Client: The target is a Micromonospora flavin reductase: MPDLAPAGEPVTACGGRLGRPHLPMRPLWRCRACGAEWPCQPARLSLLVEYRDDRVALLVYLATLMNEAGDQLAQLTAQPRVDLTDRFLTWARPR
The starting antibody Fv, numbered sequentially along each chain, is: VH: QVQLVQSGAEVKKPGSSVKVSCKASGGTFSNSDIHWVRQAPGQGLEWIGRILVYNDKTNYNQKFKGRATITADKSTSTAYMELSSLRSEDTAVYYCARLYITASGARFYWGQGTLVTVSS VL: QIQLTQSPSSLSASVGDRVTITCSASSSDYNTYWYQQKPGKAPKAWIYYENRRASGVPSRFSGSGSGTDYTLTISSLQPEDFATYYCQQLTTTSLTFGGGTKVEIK

Consultant: Every structure and binding outcome here rests on computed predictions rather than measurements.

Client: Is predicted binding gained or reduced with VH Asp33→Asn, VH Ile101→Leu and VL Glu50→Leu? Respectively, the originals graze target Leu76, pack against target Leu28 and Leu76, and form salt bridges with target Arg20 and Arg32.

Consultant: Gained, in the prediction, so this becomes the template for further mutations. The pose shifts. VH Asn33 hydrogen-bonds to the target backbone at Gln75 and Leu76, VH Leu101 adds target Thr77, and VL Leu50 keeps only packing against target Arg32. The amide may help because, unlike aspartate, it can donate hydrogen bonds.

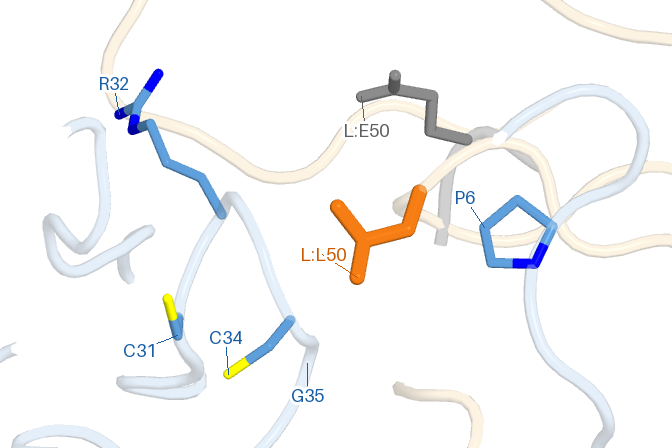
VL Glu50→Leu, old side chain gray and new orange, with target residues including Arg32 and Cys34 in blue. Here and below, any dashes link polar atoms that lie close in one sampled model; some don't hold up in repeat predictions, and the text doesn't count them.

Client: Do VH Ala103→Ser with VL Asp29→Val, Asn31→Ala and Leu50→Asp render the binder less effective? The VH alanine bonds to target Arg30; the VL residues cover target Met25, Arg26 and Arg32.

Consultant: Yes, far less effective, as modelled. Their backbone hydrogen bonds survive, while the salt bridge to target Arg32 moves from VL position 29 to 50, perhaps a poorer place for an acid.

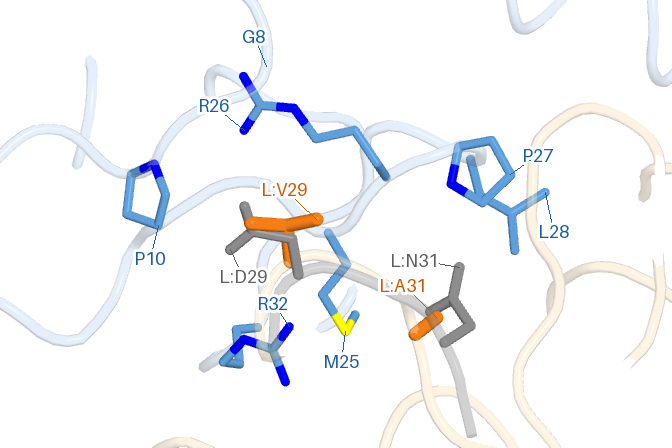
VL Asn31→Ala and Asp29→Val with target Met25, Arg26 and Arg32.

Client: Would VL Asp29→Trp and Arg52→Ser be expected to raise or lower binding? The aspartate bonds to target Arg26 and Arg32; the arginine brushes target Cys34 and Gly35.

Consultant: Lower it, most likely. In a shifted pose, the tryptophan lies against target Arg26 and the serine disengages. Target Arg32 loses both its salt bridge and its packing with VL Leu50, a plausible cost.

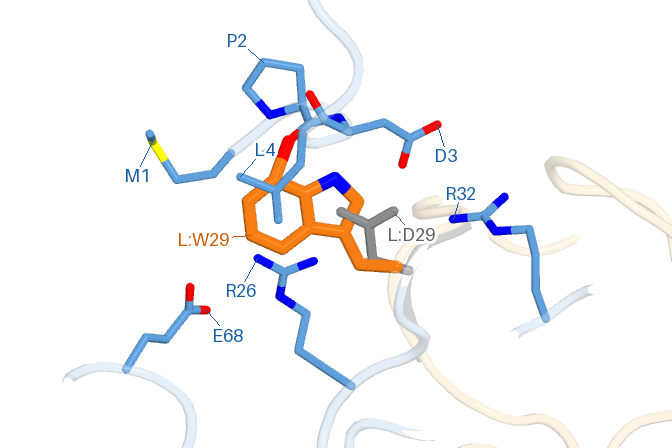
VL Asp29→Trp with target Arg26 and Arg32.

Client: Consider VH Leu99→Met with VL Tyr33→Ile and Thr91→Ser. The leucine rests on target Leu76; the others skim target Pro27, Leu28 and Leu76. Does this raise, lower or preserve modelled binding?

Consultant: It lowers predicted binding. Methionine still meets target Leu76, but VL Ile33 makes no lasting contact. Lost hydrogen bonds elsewhere, to target Gln75 and Arg30, may be responsible.

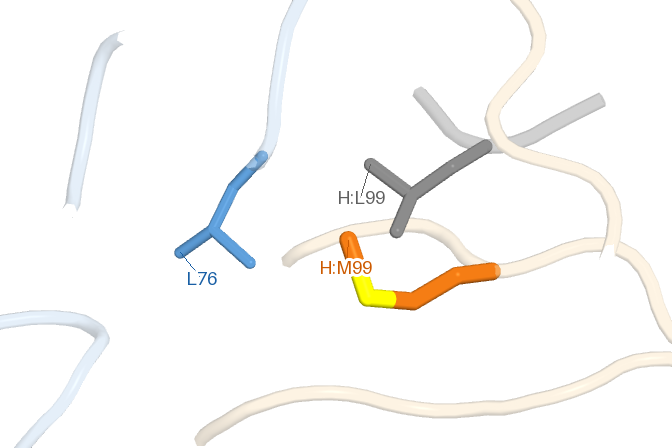
VH Leu99→Met with target Leu76.

Client: How do VH Ala106→Tyr and VL Tyr49→Phe look? The alanine hardly reaches target Leu28; VL Tyr49 packs against and hydrogen-bonds to target Arg30.

Consultant: Promising: predicted binding improves, and both enter the template. VH Tyr106 packs against target Leu28, and VL Phe49 against target Met25 and Arg30. Covering more hydrophobic surface probably outweighs the lost hydrogen bond.

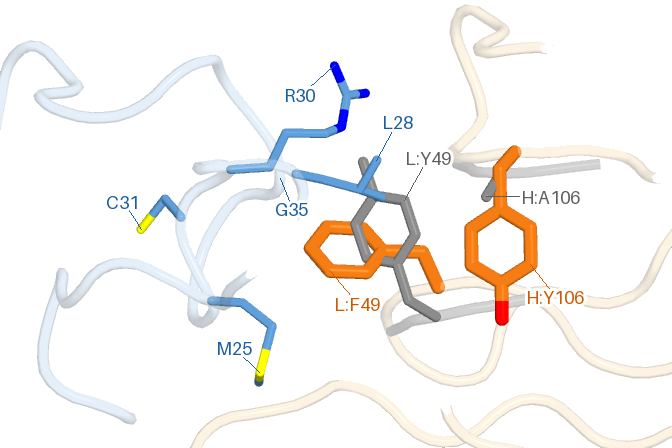
VL Tyr49→Phe and VH Ala106→Tyr with target Met25, Leu28 and Arg30.

Client: Is it predicted to bind better or worse after VH Leu99→Ile and VL Asn31→Thr? The originals sit against target Leu76 and Met25, respectively.

Consultant: Much worse, the prediction says. The pose moves; threonine keeps target Met25, but isoleucine only grazes target Leu76. Branching next to the backbone may fit poorly.

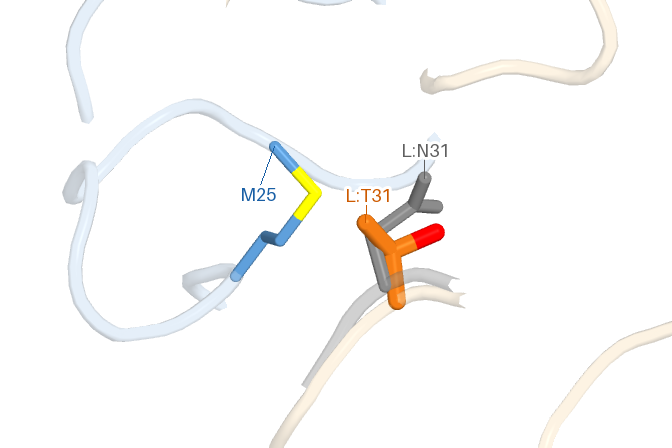
VL Asn31→Thr with target Met25.

Client: Is modelled binding gained or reduced with VH Ser30→Phe, VH Ser32→Gly and VL Asn31→Ile? Both serines brush target Ala78; the asparagine meets target Met25.

Consultant: Reduced, as computed. Isoleucine adds target Leu28 and Arg26, but phenylalanine finds no partner. VH Leu52 and Tyr54 lose target Ala78 and Pro80, respectively, which may outweigh the gains.

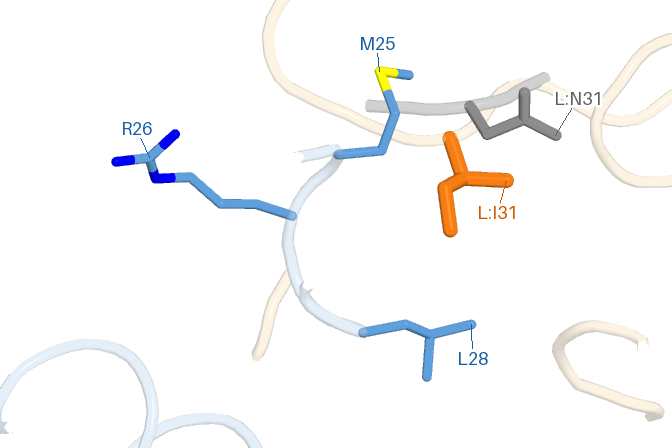
VL Asn31→Ile with target Met25, Arg26 and Leu28.

Client: Do VH Ser32→Gly, VH Tyr54→Gln and VL Asp29→Met make it less effective? The serine skims target Ala78, the tyrosine covers target Ala78 through Pro80, and the aspartate pairs backbones with target Arg26.

Consultant: Yes, predicted binding falls sharply, with no reliable placement on the target. Losing the ring's broad packing is one possible cause.

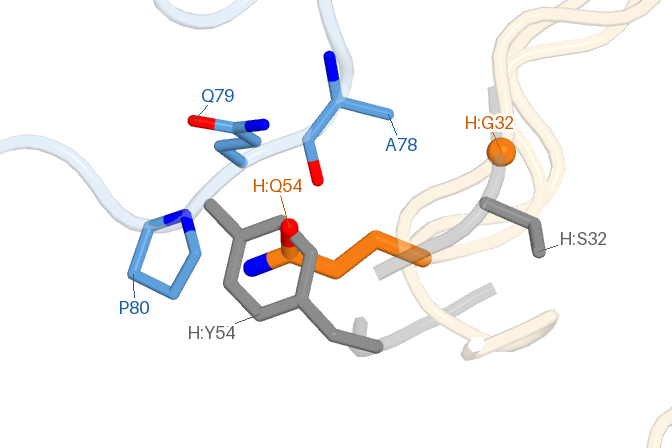
VH Tyr54→Gln and Ser32→Gly with target Ala78, Gln79 and Pro80.

Client: Would VH Gly105→Leu with VL Arg52→Ile and Leu90→Trp be expected to raise or lower binding? The glycine grazes target Leu28, the arginine has no stable partner, and VL Leu90 rests on target Pro27.

Consultant: Lower it greatly, by prediction. No convincing complex emerges, so crowding by the added bulk is only a guess.

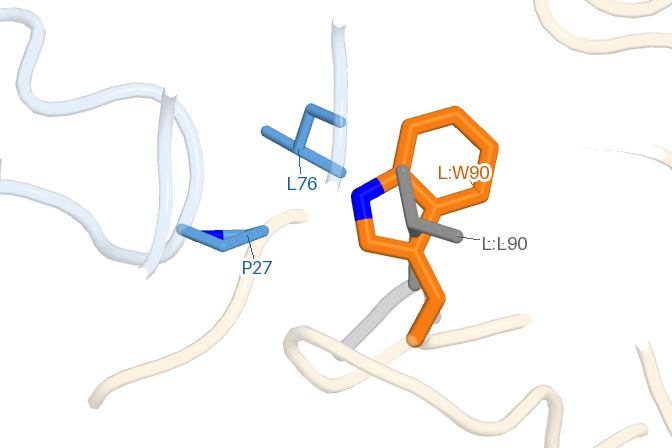
VL Leu90→Trp, overlaid on the template's pose, with target Pro27 and Leu76.

Client: Consider VL Asp29→Val, Leu50→Asp and Thr91→Ser. The originals respectively bond to target Arg26, pack against target Arg32, and brush target Pro27 and Leu76. Is predicted binding raised, lowered or preserved?

Consultant: Lowered substantially, as modelled. The pose shifts and valine loses the backbone bond, while serine stays marginal. VL Asp50 forms salt bridges with target Arg20 and Arg32, which apparently cannot compensate.

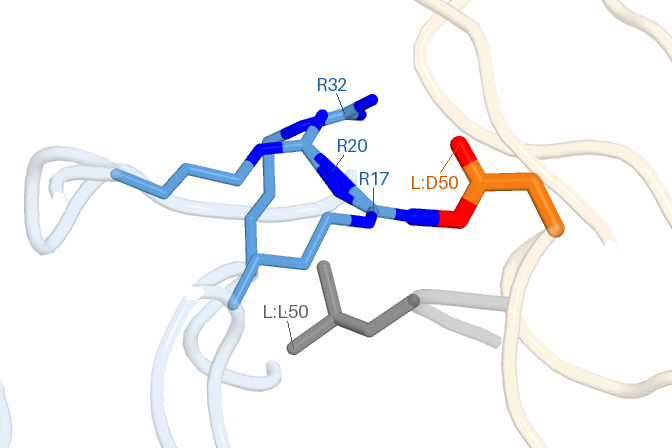
VL Leu50→Asp with target Arg17, Arg20 and Arg32.

Client: How does VH Tyr54→Arg look with VL Asn31→Leu, Leu50→Lys and Asn51→Val? In order, the originals touch target Ala78 through Pro80, Met25, Arg32 and, faintly, Arg20.

Consultant: Poor; predicted binding deteriorates badly. VH Arg54 and VL Leu31 keep their packing and add backbone bonds, but VL Lys50 and Val51 disengage. The target's arginines may repel the lysine.

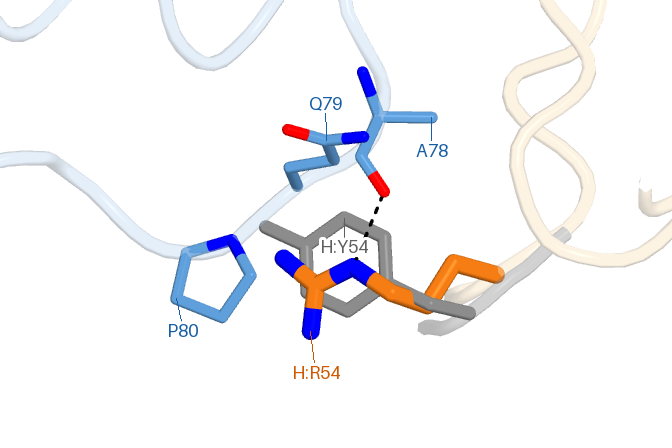
VH Tyr54→Arg with target Ala78, Gln79 and Pro80.

Client: Would it be predicted to bind better or worse after VH Asn31→Thr, VH Tyr54→Thr and VL Thr91→Tyr? The VH pair spans target Thr77 through Pro80; VL Thr91 skims target Pro27 and Leu76.

Consultant: Far worse is the expectation. VH Thr54 retains only target Ala78, and VL Tyr91 holds nothing. The shifted pose also parts VH Leu99 from target Leu76, so lost packing is a likely cause.

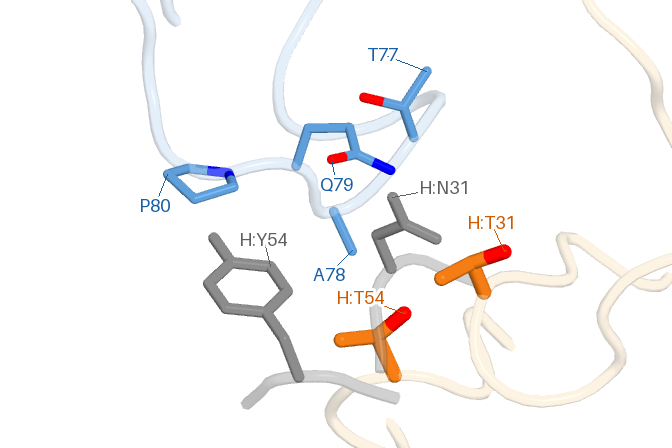
VH Tyr54→Thr and Asn31→Thr with target Thr77 through Pro80.

Client: Is computed binding gained or reduced with VH Asn31→Thr and Leu99→Ile plus VL Thr91→Val and Thr92→His? VH Leu99 packs against target Leu76, and VL Thr92 against target Gln72 and Gln75; the others make glancing contacts.

Consultant: Greatly reduced, in the prediction. The placement is too uncertain for contacts to explain why, though both designs carrying VH Ile99 fare badly.

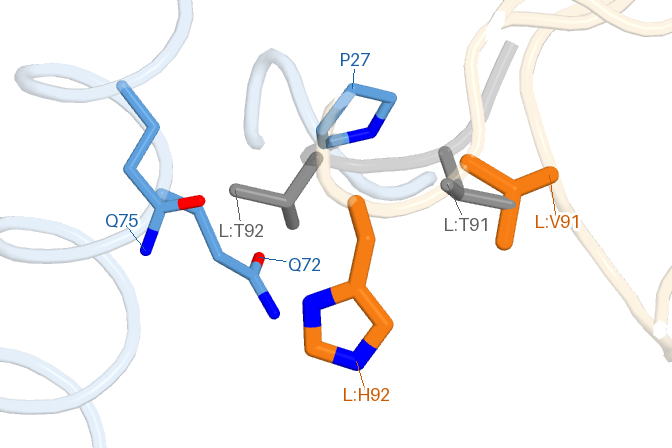
VL Thr92→His and Thr91→Val with target Pro27, Gln72 and Gln75.

Client: Do VH Ser30→Thr and VL Tyr30→Phe render it less effective? The serine grazes target Ala78; the tyrosine lies against target Arg26 and Pro27.

Consultant: Yes, less effective, as computed. Threonine remains peripheral, while phenylalanine keeps target Arg26 but loses Pro27. Giving up that contact with nothing in return may explain it.

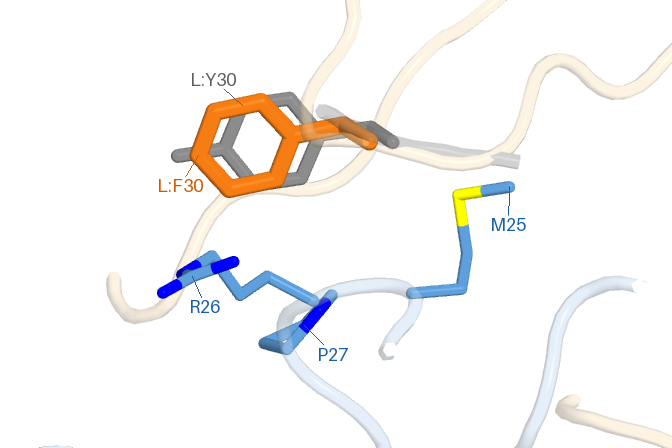
VL Tyr30→Phe with target Met25, Arg26 and Pro27.

Client: Would VH Thr28→Ser and Arg107→Glu plus VL Tyr30→Asp and Asn31→Ser be expected to raise or lower binding? Neither VH residue has a lasting contact; the VL pair covers target Met25 through Pro27.

Consultant: Raise it, most likely, and all four join the template. VL Asp30 forms salt bridges with target Arg20 and Arg32 and, like VL Ser31, packs against target Met25, although VL Asp29 loses its backbone bond. Charge pairing is the likely benefit. The VH pair stays out of contact, but its added negative charge could contribute.

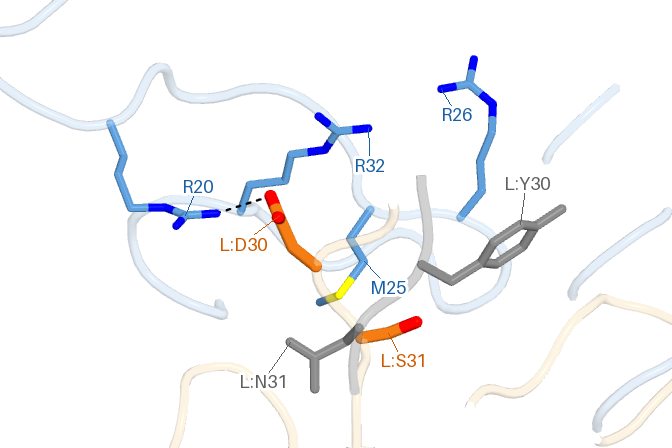
VL Tyr30→Asp and Asn31→Ser with target Arg20, Met25, Arg26 and Arg32.

Client: Consider VH Leu52→Phe, Tyr54→Arg and Tyr106→Met with VL Ser31→Val. The first two cover target Gln75 and Ala78 through Pro80; the others meet target Leu28 and Met25. Does this raise, lower or preserve modelled binding?

Consultant: It lowers predicted binding steeply, leaving no trustworthy pose to interpret. Removing two packing tyrosines may be too costly.

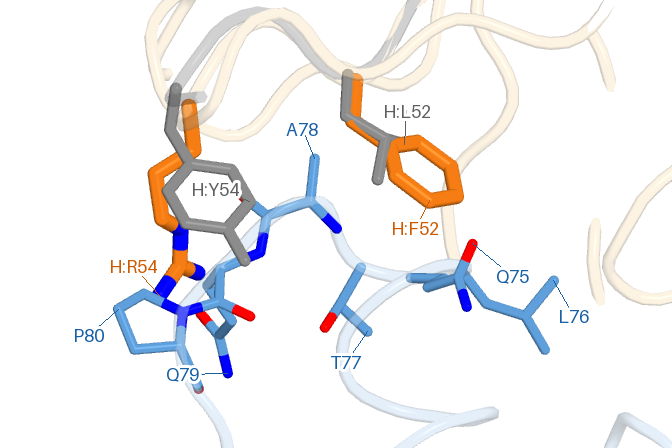
VH Tyr54→Arg and Leu52→Phe, overlaid on the template's pose, with target Gln75 through Pro80.

Client: How do VH Ser32→Trp and Tyr106→Ile look with VL Ser31→Val and Leu90→Phe? In order, the originals brush target Ala78 and pack against target Leu28, Met25 and Leu76.

Consultant: Poor; modelled binding declines. Both new VL residues reach target Leu28, but VH Ile106 scarcely does, and tryptophan adds nothing. Hydrogen bonds to the target backbone at Ala78 and Gln79 disappear, possibly tipping the balance.

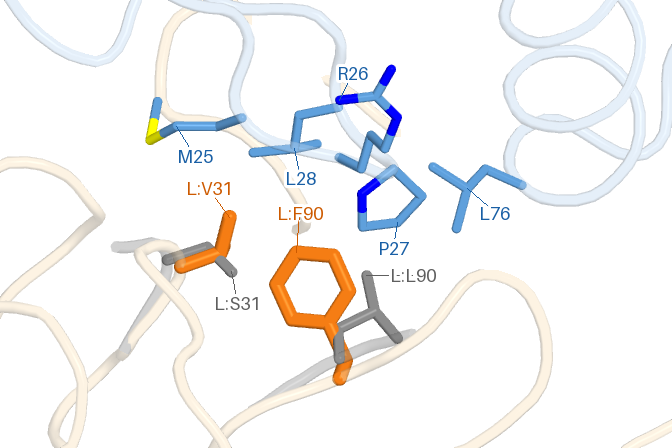
VL Ser31→Val and Leu90→Phe with target Met25, Pro27, Leu28 and Leu76.

Client: Is it expected to bind better or worse after VH Ser30→Met, Asn33→His and Lys57→Met with VL Asp29→Gln? The asparagine bonds to target Gln75 and Leu76, and the lysine to target Gln75; the others touch only lightly.

Consultant: Much worse, by prediction. No dependable pose emerges, so disruption of those hydrogen bonds remains a suspicion.

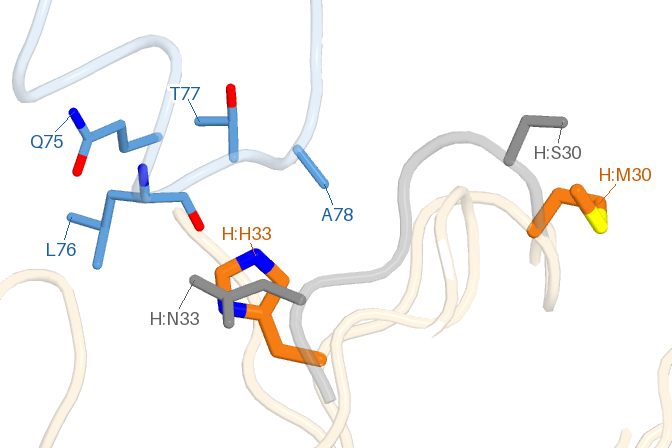
VH Asn33→His and Ser30→Met with target Gln75 through Ala78.

Client: Which design is best overall?

Consultant: The one carrying VH Thr28→Ser, Asp33→Asn, Ile101→Leu, Ala106→Tyr and Arg107→Glu with VL Tyr30→Asp, Asn31→Ser, Tyr49→Phe and Glu50→Leu. Its interface is confidently modelled, and its predicted binding is far better than the starting design's: VH: QVQLVQSGAEVKKPGSSVKVSCKASGGSFSNSNIHWVRQAPGQGLEWIGRILVYNDKTNYNQKFKGRATITADKSTSTAYMELSSLRSEDTAVYYCARLYLTASGYEFYWGQGTLVTVSS VL: QIQLTQSPSSLSASVGDRVTITCSASSSDDSTYWYQQKPGKAPKAWIYFLNRRASGVPSRFSGSGSGTDYTLTISSLQPEDFATYYCQQLTTTSLTFGGGTKVEIK

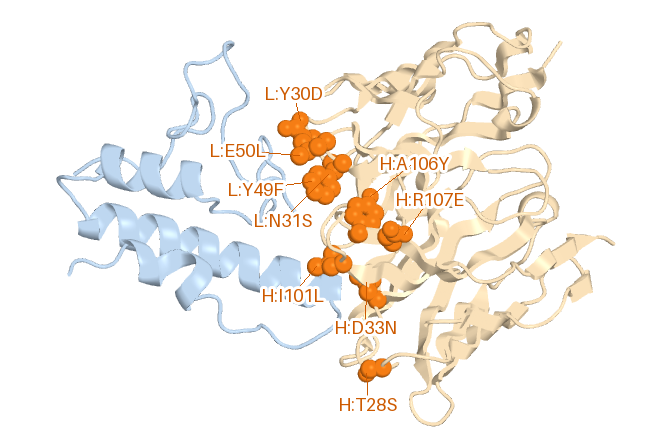
The final complex, target pale blue and binder pale orange, with mutated side chains as orange spheres.

Client: What does this target want from a binder?

Consultant: Every design combines mutations, so individual preferences are inferred. Along target Gln75 through Pro80, where a helix gives way to a loop, the predictions favor hydrogen-bond donors at VH Asn31, Asn33, Arg50 and Lys57, leucines at VH 52, 99 and 101, and the broad ring of VH Tyr54.

Over the target loop bearing Met25 and Leu28, they favor the aromatics VH Tyr106 and VL Phe49, with small, polar VL Ser31, while the backbone of VH Thr102 and Ala103 bonds to target Arg30. For target Arg20 and Arg32, they favor an acid at VL 30 and leucine at VL 50.

They argue against charge at VL 50, hydrophobic replacements at VL 31, aromatics at VL 90, and replacing VH Tyr54, VH Leu99 or VL Asp29.